# Mutating a nanobody against a TonB C-terminal domain-containing protein

The target is a TonB C-terminal domain-containing protein from Sphingomonadales.

Target sequence: MPRTSQSPAAEAPQAYGPAFTPAPGDTPQIAGSGPNGEPLYAARWYRRPYDDELAGYLSTAQGPGWGLIDCRTAPDFRVEDCVVVGESPRGSGLGKAVQAAAWQFKVRPPQRGGRPMVGEWVRIRIDYQLRPRANRFEG

Starting nanobody, numbered sequentially along the chain: QVQLQESGGGLVQAGGSLRLSCAVSGISVSDNFVYWYRQAPGKQRELVAIIADNGRTYYADSAKGRFTISRDNTKNTVYLQMDNLKPEDTAVYYCNAPVNGRLYWGQGTQVTVSS

In silico complex, binder last:
């Protein structure tokens, strides 16, 4: 059965409001969850992937389109344990291509109260646009 | 447990050929991306070739027209056929597989191309 909405237990609307006031540097939690119901955060690049880090992987898929993965943040701005959560077009292979490239990603861990929360889950989207041979991949 | 083991490296004269093998266990090569990277002394690691789970391939500019990545699903093995080798192809070649966001590496096999 697919997950159809946000985490059922964590998103009660009746008392919605911060139990804490988010600090300016706090990473927003987003709808949805990691594979085992973990809190899910917006991804922030430490360094955006270079075109040559992506082009080989994405060219094996049937783009243009996008791939969407959820990954656990790891030391040294790495991500691990990435799972495919979506792709467009359906059946394109873009999700798996993004997942295959993810070992190269440099992602800041989510932050709360000024502290990095290594091990927390982030959602990463990579857009793949087909351009003439002389152009750059942009993700 | 995913393991990758490279073999087939060696010393070869310029213009020659080698075939590298990557024996894979713990996953199926038909269901996963497998790549070859290489690293020459004092240089950064560079991508050589990719074979995707769907069988499509990608080659770096330095490899196009000379190298061919392939796989044998019954032996669960990925190959890199390297033809018309040049001294600048001298490097340790690594077979890699990213599985569930983790990157698995082999130990590497040395390729040395003499002029």
């Amino acid at each position: 059965m697919p997950r159809t909405s946000q985490s059922p237990a964590a998103e009660a609307p009746q008392a919605y409001g911060p139990a804490f006031t988010p600090a300016p540097g706090d990473t927003p939690q987003i709808a949805g969850s990691g594979p085992n119901g973990e809190p899910l955060y917006a991804a922030r690049w430490y360094r955006r992937p270079y075109d040559d880090e992506l082009a080989g992987y994405l060219s094996t898929a049937q783009g243009p389109g996008w791939g969407l993965i959820d990954c656990r943040t790891a030391p040294d701005f790495r991500v691990e344990d990435c799972v495919v959560v979506g792709e467009s077009p359906r059946g394109s292979g873009l999700g798996k291509a993004v997942q295959a490239a993810a070992w190269q990603f440099k992602v800041r861990p989510p932050q709360r109260g000024g502290r990095p929360m290594v091990g927390e889950w982030v959602r990463i989207r990579i857009d793949y646009q087909l351009r003439p041979r002389a152009n750059r991949f942009e993700g | 447990q995913v393991q990758l083991q490279e073999s087939g490296g060696g010393l070869v004269q310029a213009g020659g050929s080698l075939r590298l093998s990557c024996a894979v266990s713990g996953i199926s090569v038909s269901d996963n991306f497998v790549y070859w990277y290489r690293q020459a002394p004092g240089k950064q690691r560079e991508l050589v070739a990719i074979i995707a789970d769907n069988g499509r391939t990608y080659y770096a500019d330095s490899a196009k027209g000379r190298f061919t990545i392939s796989r044998d699903n019954t032996k669960n093995t990925v190959y890199l056929q390297m033809d018309n080798l040049k001294p600048e192809d001298t490097a340790v070649y690594y077979c890699n597989a990213p599985v569930n966001g983790r990157l698995y590496w082999g130990q590497g096999t040395q390729v040395t191309v003499s002029s």

Nothing here rests on measurement; every structure and every effect on binding is predicted.

## Mutant 1: Arg102Lys and Leu103Gly

In the binder's CDR3, Arg102 forms a salt bridge with target Asp81 but lies near the like-charged target Arg72, while Leu103 rests on target Trp103. Placed in the starting design, Arg102Lys and Leu103Gly shift predicted binding unfavorably, so that design remains the incumbent.

The new residues only graze target Trp103. The lost salt bridge and leucine packing probably outweigh what binder Asn100 and Trp105 gain against target Asp81 and Trp103, respectively.

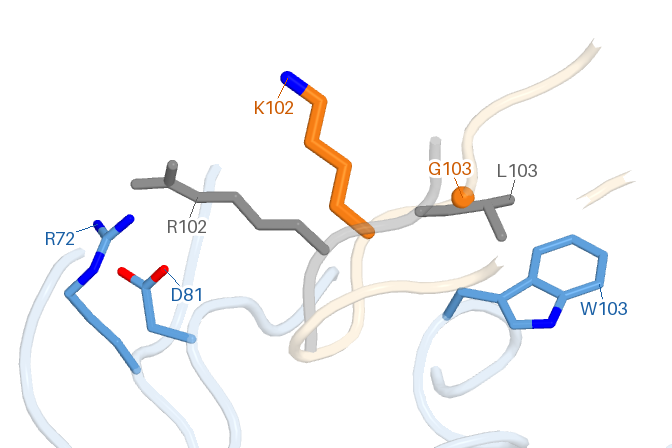
Arg102Lys and Leu103Gly, with old side chains gray, new ones orange, and target Arg72, Asp81 and Trp103 blue. In every panel, a dashed line is a polar contact in that particular model; the text goes by what most predictions agree on, which may be fewer bonds.

## Mutant 2: Tyr35Leu and Ile50Leu

Tyr35 in CDR1 touches target Tyr57 and hydrogen-bonds to the backbone of target Ala100; Ile50 in CDR2 covers target Gly56 and Tyr57. After Tyr35Leu and Ile50Leu, the binder is predicted to hold on much more tightly, and it becomes the incumbent.

Leu35 keeps only target Tyr57, and Leu50 only target Gly56. Binder Tyr37 loses its hydrogen bond to target Tyr57, while binder Asn100 gains packing on target Asp81 and a hydrogen bond to target Gln99. A smaller residue 35 may let the binder settle better, although neither mutation is isolated.

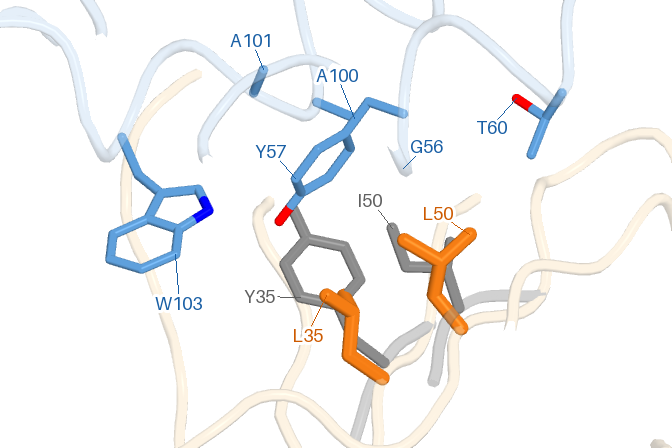
Tyr35Leu and Ile50Leu with target Gly56, Tyr57 and Ala100.

## Mutant 3: Phe33Val, Asn54Ser and Pro98Met

Phe33 in CDR1 lies against target Tyr57, Ala97 and Ala100. Asn54 in CDR2 hydrogen-bonds to the backbone of target Thr60, and Pro98 in CDR3 meets target Ala100 and Trp103. Predicted binding after Phe33Val, Asn54Ser and Pro98Met is greatly reduced.

No reliable bound arrangement emerges, so contacts cannot assign the blame. Losing the aromatic ring or the proline's rigidity could each contribute.

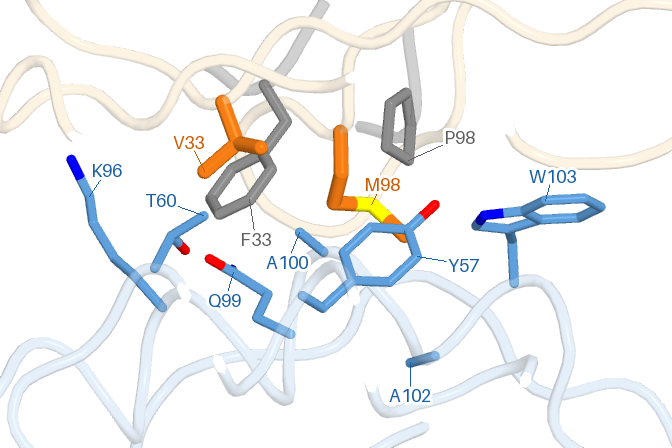
Phe33Val and Pro98Met with target Tyr57, Ala100 and Trp103.

## Mutant 4: Phe33Met

Phe33Met alone replaces the ring that spans target Tyr57, Ala97 and Ala100. If tested, it should come out far behind the incumbent.

Methionine reaches target Tyr57 and Ala100 but misses Ala97. Binder Pro98 leaves target Trp103 and binder Asn100 stops packing against target Asp81, though binder Tyr37 regains its hydrogen bond. A flexible chain seems a poor substitute for a flat ring against these helices.

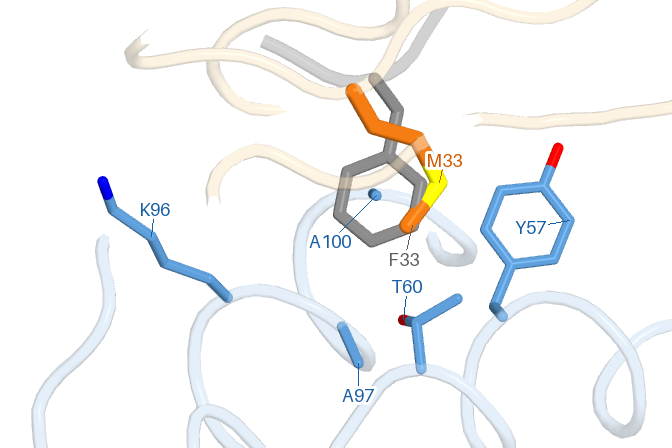
Phe33Met with target Tyr57, Ala97 and Ala100.

## Mutant 5: Asn100Asp

Asn100 in CDR3 pairs its backbone with those of target Asp81 and Cys82, packs against that aspartate, and hydrogen-bonds to target Gln99. Asn100Asp, placed in the incumbent, shifts computed binding unfavorably.

Only the backbone bond to target Asp81 survives. Since the shape hardly changes, the likely cause is a new negative charge beside an acidic target residue.

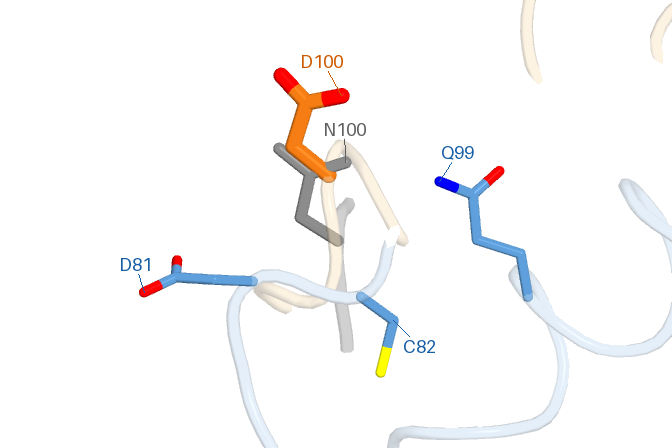
Asn100Asp with target Asp81, Cys82 and Gln99.

## Mutant 6: Phe33Leu

Phe33Leu puts a branched aliphatic group where the CDR1 ring meets target Tyr57, Ala97 and Ala100. After this mutation, the binder is expected to hold on far more loosely than the incumbent.

Like methionine, leucine misses target Ala97. Binder Pro98 loses target Trp103, and binder Asn100 loses its packing and its bond to target Gln99; gains at binder Tyr37 and Trp105 do not compensate. Hydrophobicity alone appears insufficient at position 33.

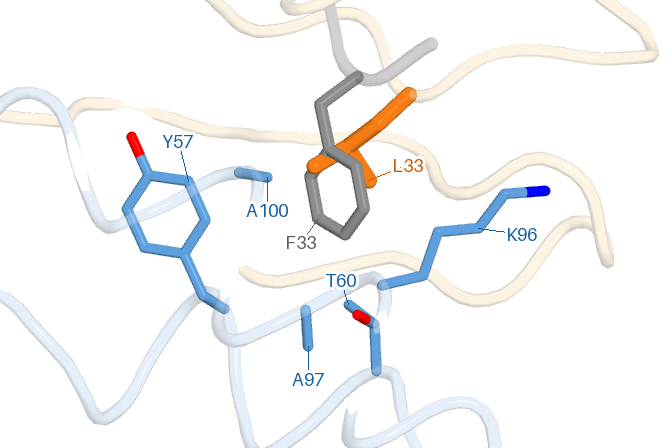
Phe33Leu with target Tyr57, Ala97 and Ala100.

## Mutant 7: Phe33Val and Leu50Arg

Phe33Val shortens the side chain facing target Tyr57, Ala97 and Ala100, and Leu50Arg puts a charge where leucine touches target Gly56. Modelled binding after these mutations is sharply reduced.

The binder cannot be placed with confidence. The ring's loss may suffice, given the earlier results at position 33, and burying arginine against a helix could add a cost.

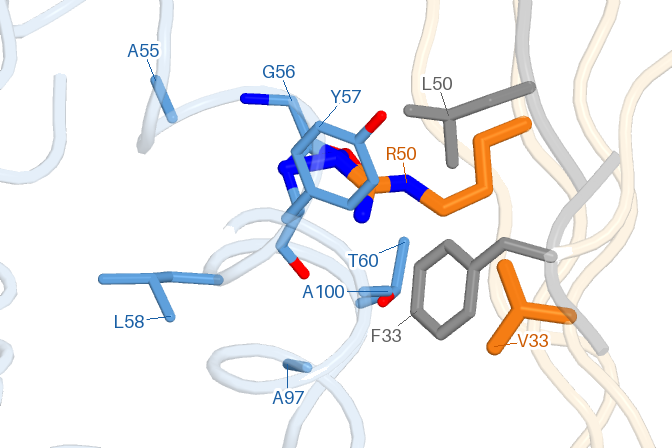
Phe33Val and Leu50Arg with target Gly56, Tyr57, Ala97 and Ala100.

## Mutant 8: Gly101Lys

Gly101 in CDR3 lightly brushes target Val79, Cys82, Gln99, Ala102 and Trp103. In a test, Gly101Lys would be expected to fall well behind the incumbent.

Lys101 takes over the backbone bond to target Asp81 from binder Asn100. Binder Leu50 and Pro98 also lose target Gly56 and Trp103, respectively. There is probably no room for a long side chain here, so the binder shifts.

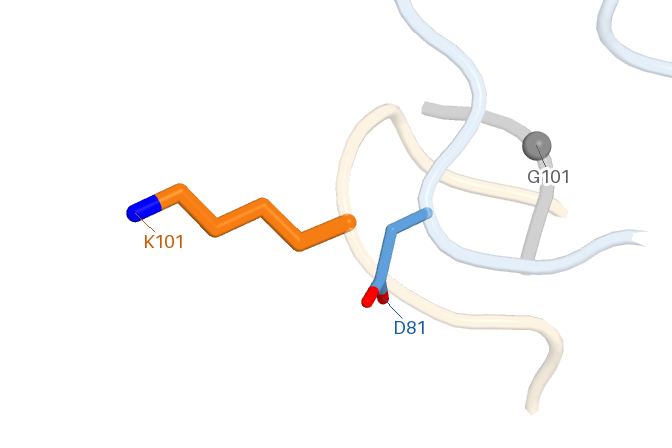
Gly101Lys with target Asp81, the old binder superimposed on the new pose.

## Mutant 9: Phe33Ile, Arg56Tyr and Tyr58Leu

Binder Phe33 contacts target Tyr57, Ala97 and Ala100. In CDR2, Arg56 lies against target Thr60 and hydrogen-bonds to its backbone, while Tyr58 covers target Gly56. Together, Phe33Ile, Arg56Tyr and Tyr58Leu shift predicted binding very unfavorably.

The complex is too uncertain for contacts to be read. Removing Phe33 is again a plausible cause, which leaves the CDR2 mutations unjudged.

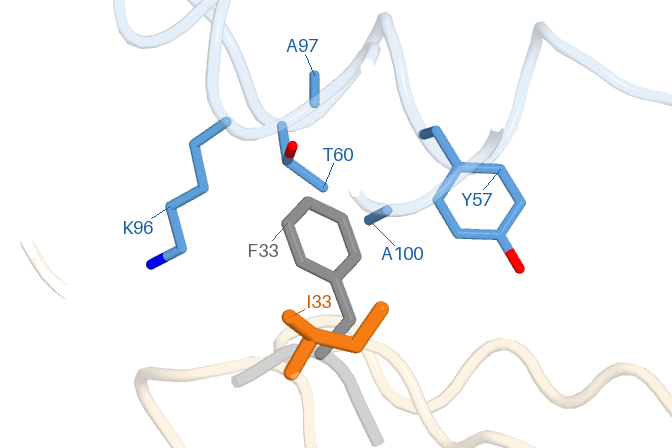
Phe33Ile with target Tyr57, Ala97 and Ala100.

## Mutant 10: Asn54Asp

Asn54Asp alters the CDR2 amide that bonds to the backbone of target Thr60. Afterward, the binder's predicted grip is much looser than the incumbent's.

Asp54 makes only glancing contact with that threonine. A carboxylate cannot donate a hydrogen bond, and its charge may be unwelcome near a backbone carbonyl.

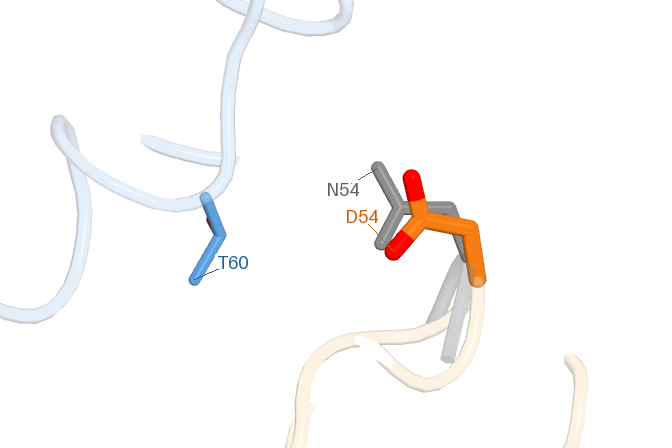
Asn54Asp with target Thr60.

## Mutant 11: Asn100Asp and Leu103Arg

In CDR3, Asn100 engages target Asp81, Cys82 and Gln99, and Leu103 leans on target Trp103. Computed binding after Asn100Asp and Leu103Arg is greatly reduced.

Asp100 retains only the backbone bond to target Cys82. Arg103 still lies against the target tryptophan, and binder Tyr37 regains its hydrogen bond. The setback exceeds that of Asn100Asp alone, suggesting that arginine adds a penalty, perhaps through its charge near target Arg78.

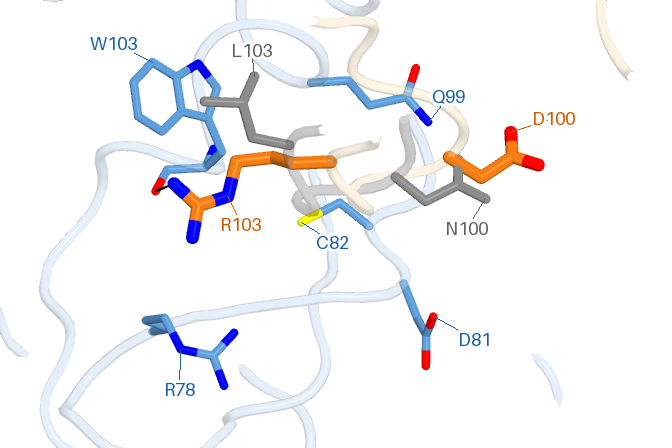
Asn100Asp and Leu103Arg with target Arg78, Asp81, Cys82, Gln99 and Trp103.

## Mutant 12: Asn54Ser

Asn54Ser shortens the CDR2 side chain that hydrogen-bonds to target Thr60. If tested, it should come out about level with the incumbent, which stays in place.

Serine scarcely reaches the threonine, so the hydrogen bond appears dispensable. The harm from Asn54Asp is therefore better attributed to charge, and that in mutant 3 to the other mutations.

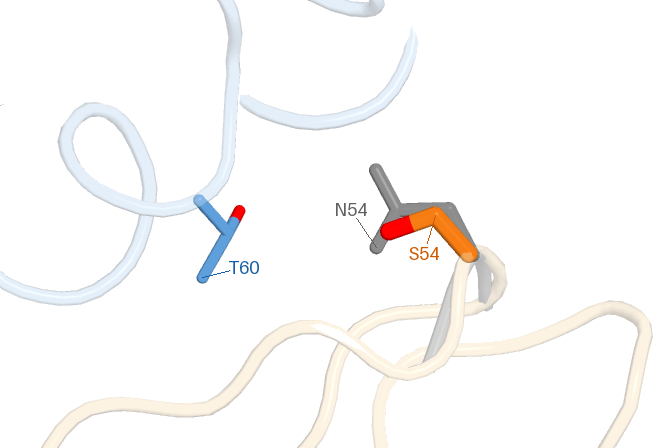
Asn54Ser with target Thr60.

## Mutant 13: Leu103Ile

Leu103Ile moves the branch point of the CDR3 side chain resting on target Trp103. Placed in the incumbent, it shifts predicted binding favorably and is carried forward.

Isoleucine keeps the contact, and binder Trp105 in the framework now joins it against the target tryptophan. Branching nearer the backbone may steady the end of the loop and organize this hydrophobic cluster.

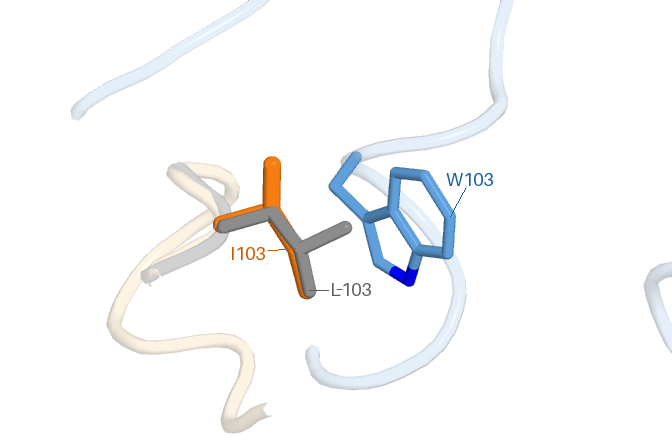
Leu103Ile with target Trp103.

## Mutant 14: Pro98Arg

Pro98 in CDR3 sits against target Ala100 and Trp103. After Pro98Arg, the binder is predicted to hold on far more loosely than the new incumbent.

Arginine touches the same residues, so the contacts do not explain the loss. Greater loop flexibility or a partly buried charge might.

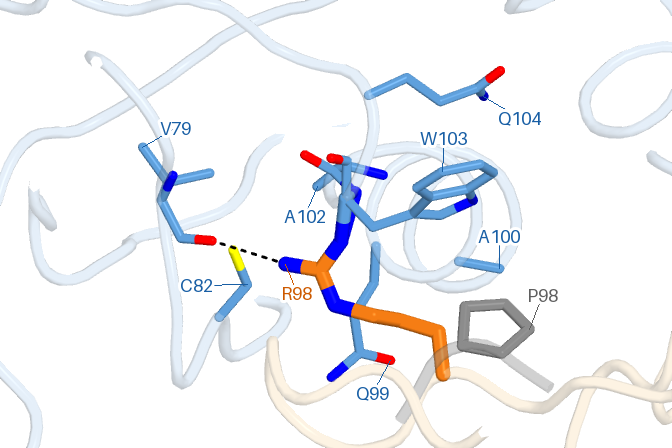
Pro98Arg with target Ala100 and Trp103.

## Mutant 15: Asp53Glu and Ile103Trp

Asp53 in CDR2 forms a salt bridge with target Lys96, and Ile103 in CDR3 contacts target Trp103. Expected binding after Asp53Glu and Ile103Trp is much reduced.

Glu53 loses the bridge and hardly meets the lysine, while the binder's new tryptophan still packs against the target's. The broken bridge and the added bulk are both plausible causes, and this mutant cannot separate them.

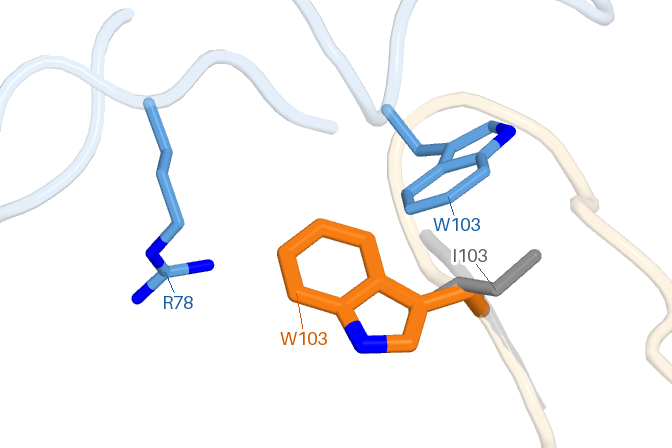
Ile103Trp with target Arg78 and Trp103.

## Mutant 16: Leu35Tyr, Leu50Ile and Asn54Gly

In the incumbent, Leu35 touches target Tyr57, Leu50 touches target Gly56 and Tyr57, and Asn54 bonds to target Thr60. Leu35Tyr and Leu50Ile restore the starting residues, and Asn54Gly removes a side chain. If tested, the combination should trail the incumbent by a wide margin.

Tyr35 recovers its bond to target Ala100, Ile50 adds target Thr60, and Phe33 adds target Lys96, but Gly54 has no lasting contact. Binder Asn100 loses its bonds to target Cys82 and Gln99. Bulky Tyr35 may hinder the seating of CDR3, consistent with mutant 2, though the other mutations could contribute.

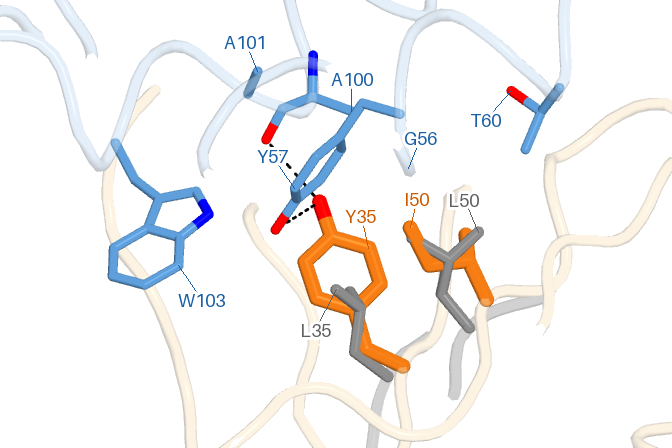
Leu35Tyr and Leu50Ile with target Gly56, Tyr57, Thr60 and Ala100.

## Mutant 17: Asp53Glu and Asn54Asp

These neighboring CDR2 positions supply the salt bridge to target Lys96 and a hydrogen bond to target Thr60. Asp53Glu and Asn54Asp, placed in the incumbent, shift modelled binding unfavorably.

Glu53 lies against the lysine without a salt bridge, and Asp54 makes no persistent contact. Glutamate's extra length probably misplaces its charge. The contacts do not explain why this loss is milder than that of Asn54Asp alone in the earlier incumbent.

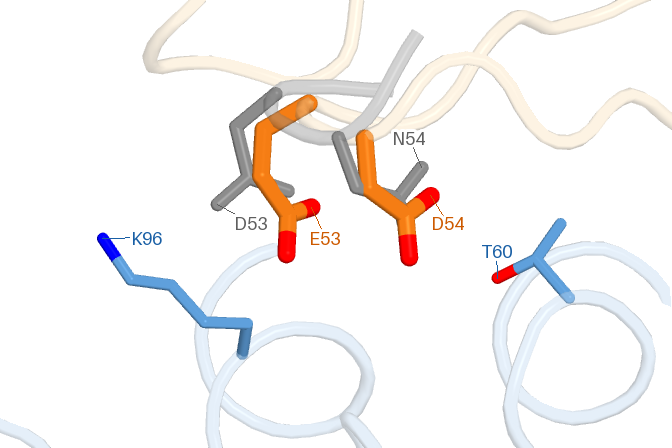
Asp53Glu and Asn54Asp with target Thr60 and Lys96.

## Mutant 18: Leu35Gly, Leu50Ile and Asn100Gly

Binder Leu35 contacts target Tyr57, Leu50 covers target Gly56 and Tyr57, and Asn100 engages target Asp81, Cys82 and Gln99. After Leu35Gly, Leu50Ile and Asn100Gly, the binder is predicted to hold on more tightly than the incumbent, and all three mutations are kept.

Gly35 has no stable contact, Ile50 keeps leucine's partners, and Gly100 preserves the backbone bonds to target Asp81 and Cys82. Binder Phe33 extends onto target Thr60 and Lys96, while Tyr37 leaves target Trp103 and Asn54 loses its bond to target Thr60. Removing bulk may let Phe33 seat more fully, but no single mutation can be credited.

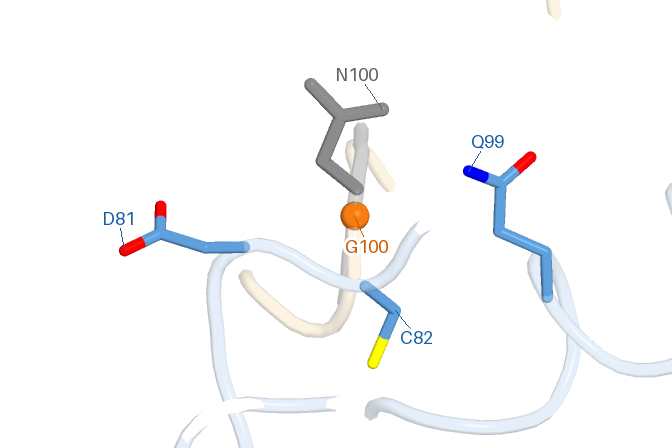
Asn100Gly with target Asp81, Cys82 and Gln99.

## What the predictions favor

Mutant 18 is the best design overall, with a confidently modelled interface and far better predicted binding than the start. It differs from the starting nanobody by Tyr35Gly, Asn100Gly and Leu103Ile.

Final sequence: QVQLQESGGGLVQAGGSLRLSCAVSGISVSDNFVGWYRQAPGKQRELVAIIADNGRTYYADSAKGRFTISRDNTKNTVYLQMDNLKPEDTAVYYCNAPVGGRIYWGQGTQVTVSS

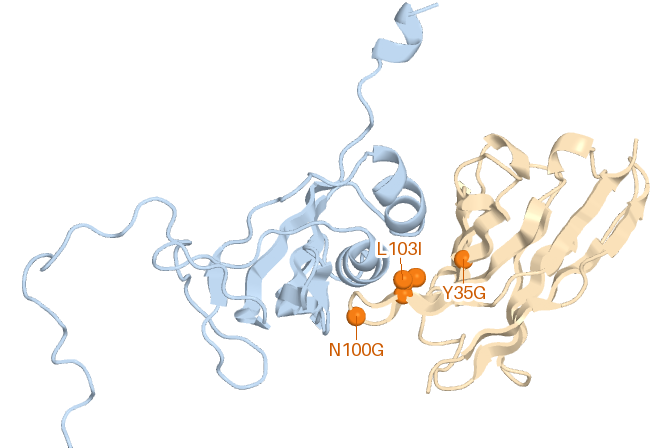
The final complex, with the target pale blue, the binder pale orange, and side chains that differ from the start as orange spheres.

Against the target's helices, the predictions most clearly favor phenylalanine at binder position 33, spanning target Tyr57, Thr60, Lys96, Ala97 and Ala100. The better designs pair it with leucine or glycine at 35 and leucine or isoleucine at 50. Binder Tyr37 hydrogen-bonds to target Tyr57, binder Ala52 and Arg56 meet target Thr60, and binder Tyr58 covers target Gly56. A short acid at 53 suits target Lys96, and neutral asparagine or serine serves at 54.

In CDR3, the predictions favor Pro98 and Ile103, joined by framework Trp105, around target Trp103. Binder position 100 needs its backbone paired with target Asp81 and Cys82, which glycine or asparagine allows. Binder Gly101 keeps the adjacent loop compact, and binder Arg102 forms a salt bridge with target Glu80.

The predictions disfavor aliphatic replacements for Phe33, aspartate at binder positions 54 and 100, and long positive side chains at 98, 101 and probably 103. Tyrosine at 35, arginine at 50, glutamate at 53, and glycine or tryptophan at 103 also look best avoided, although that evidence comes only from combined mutations.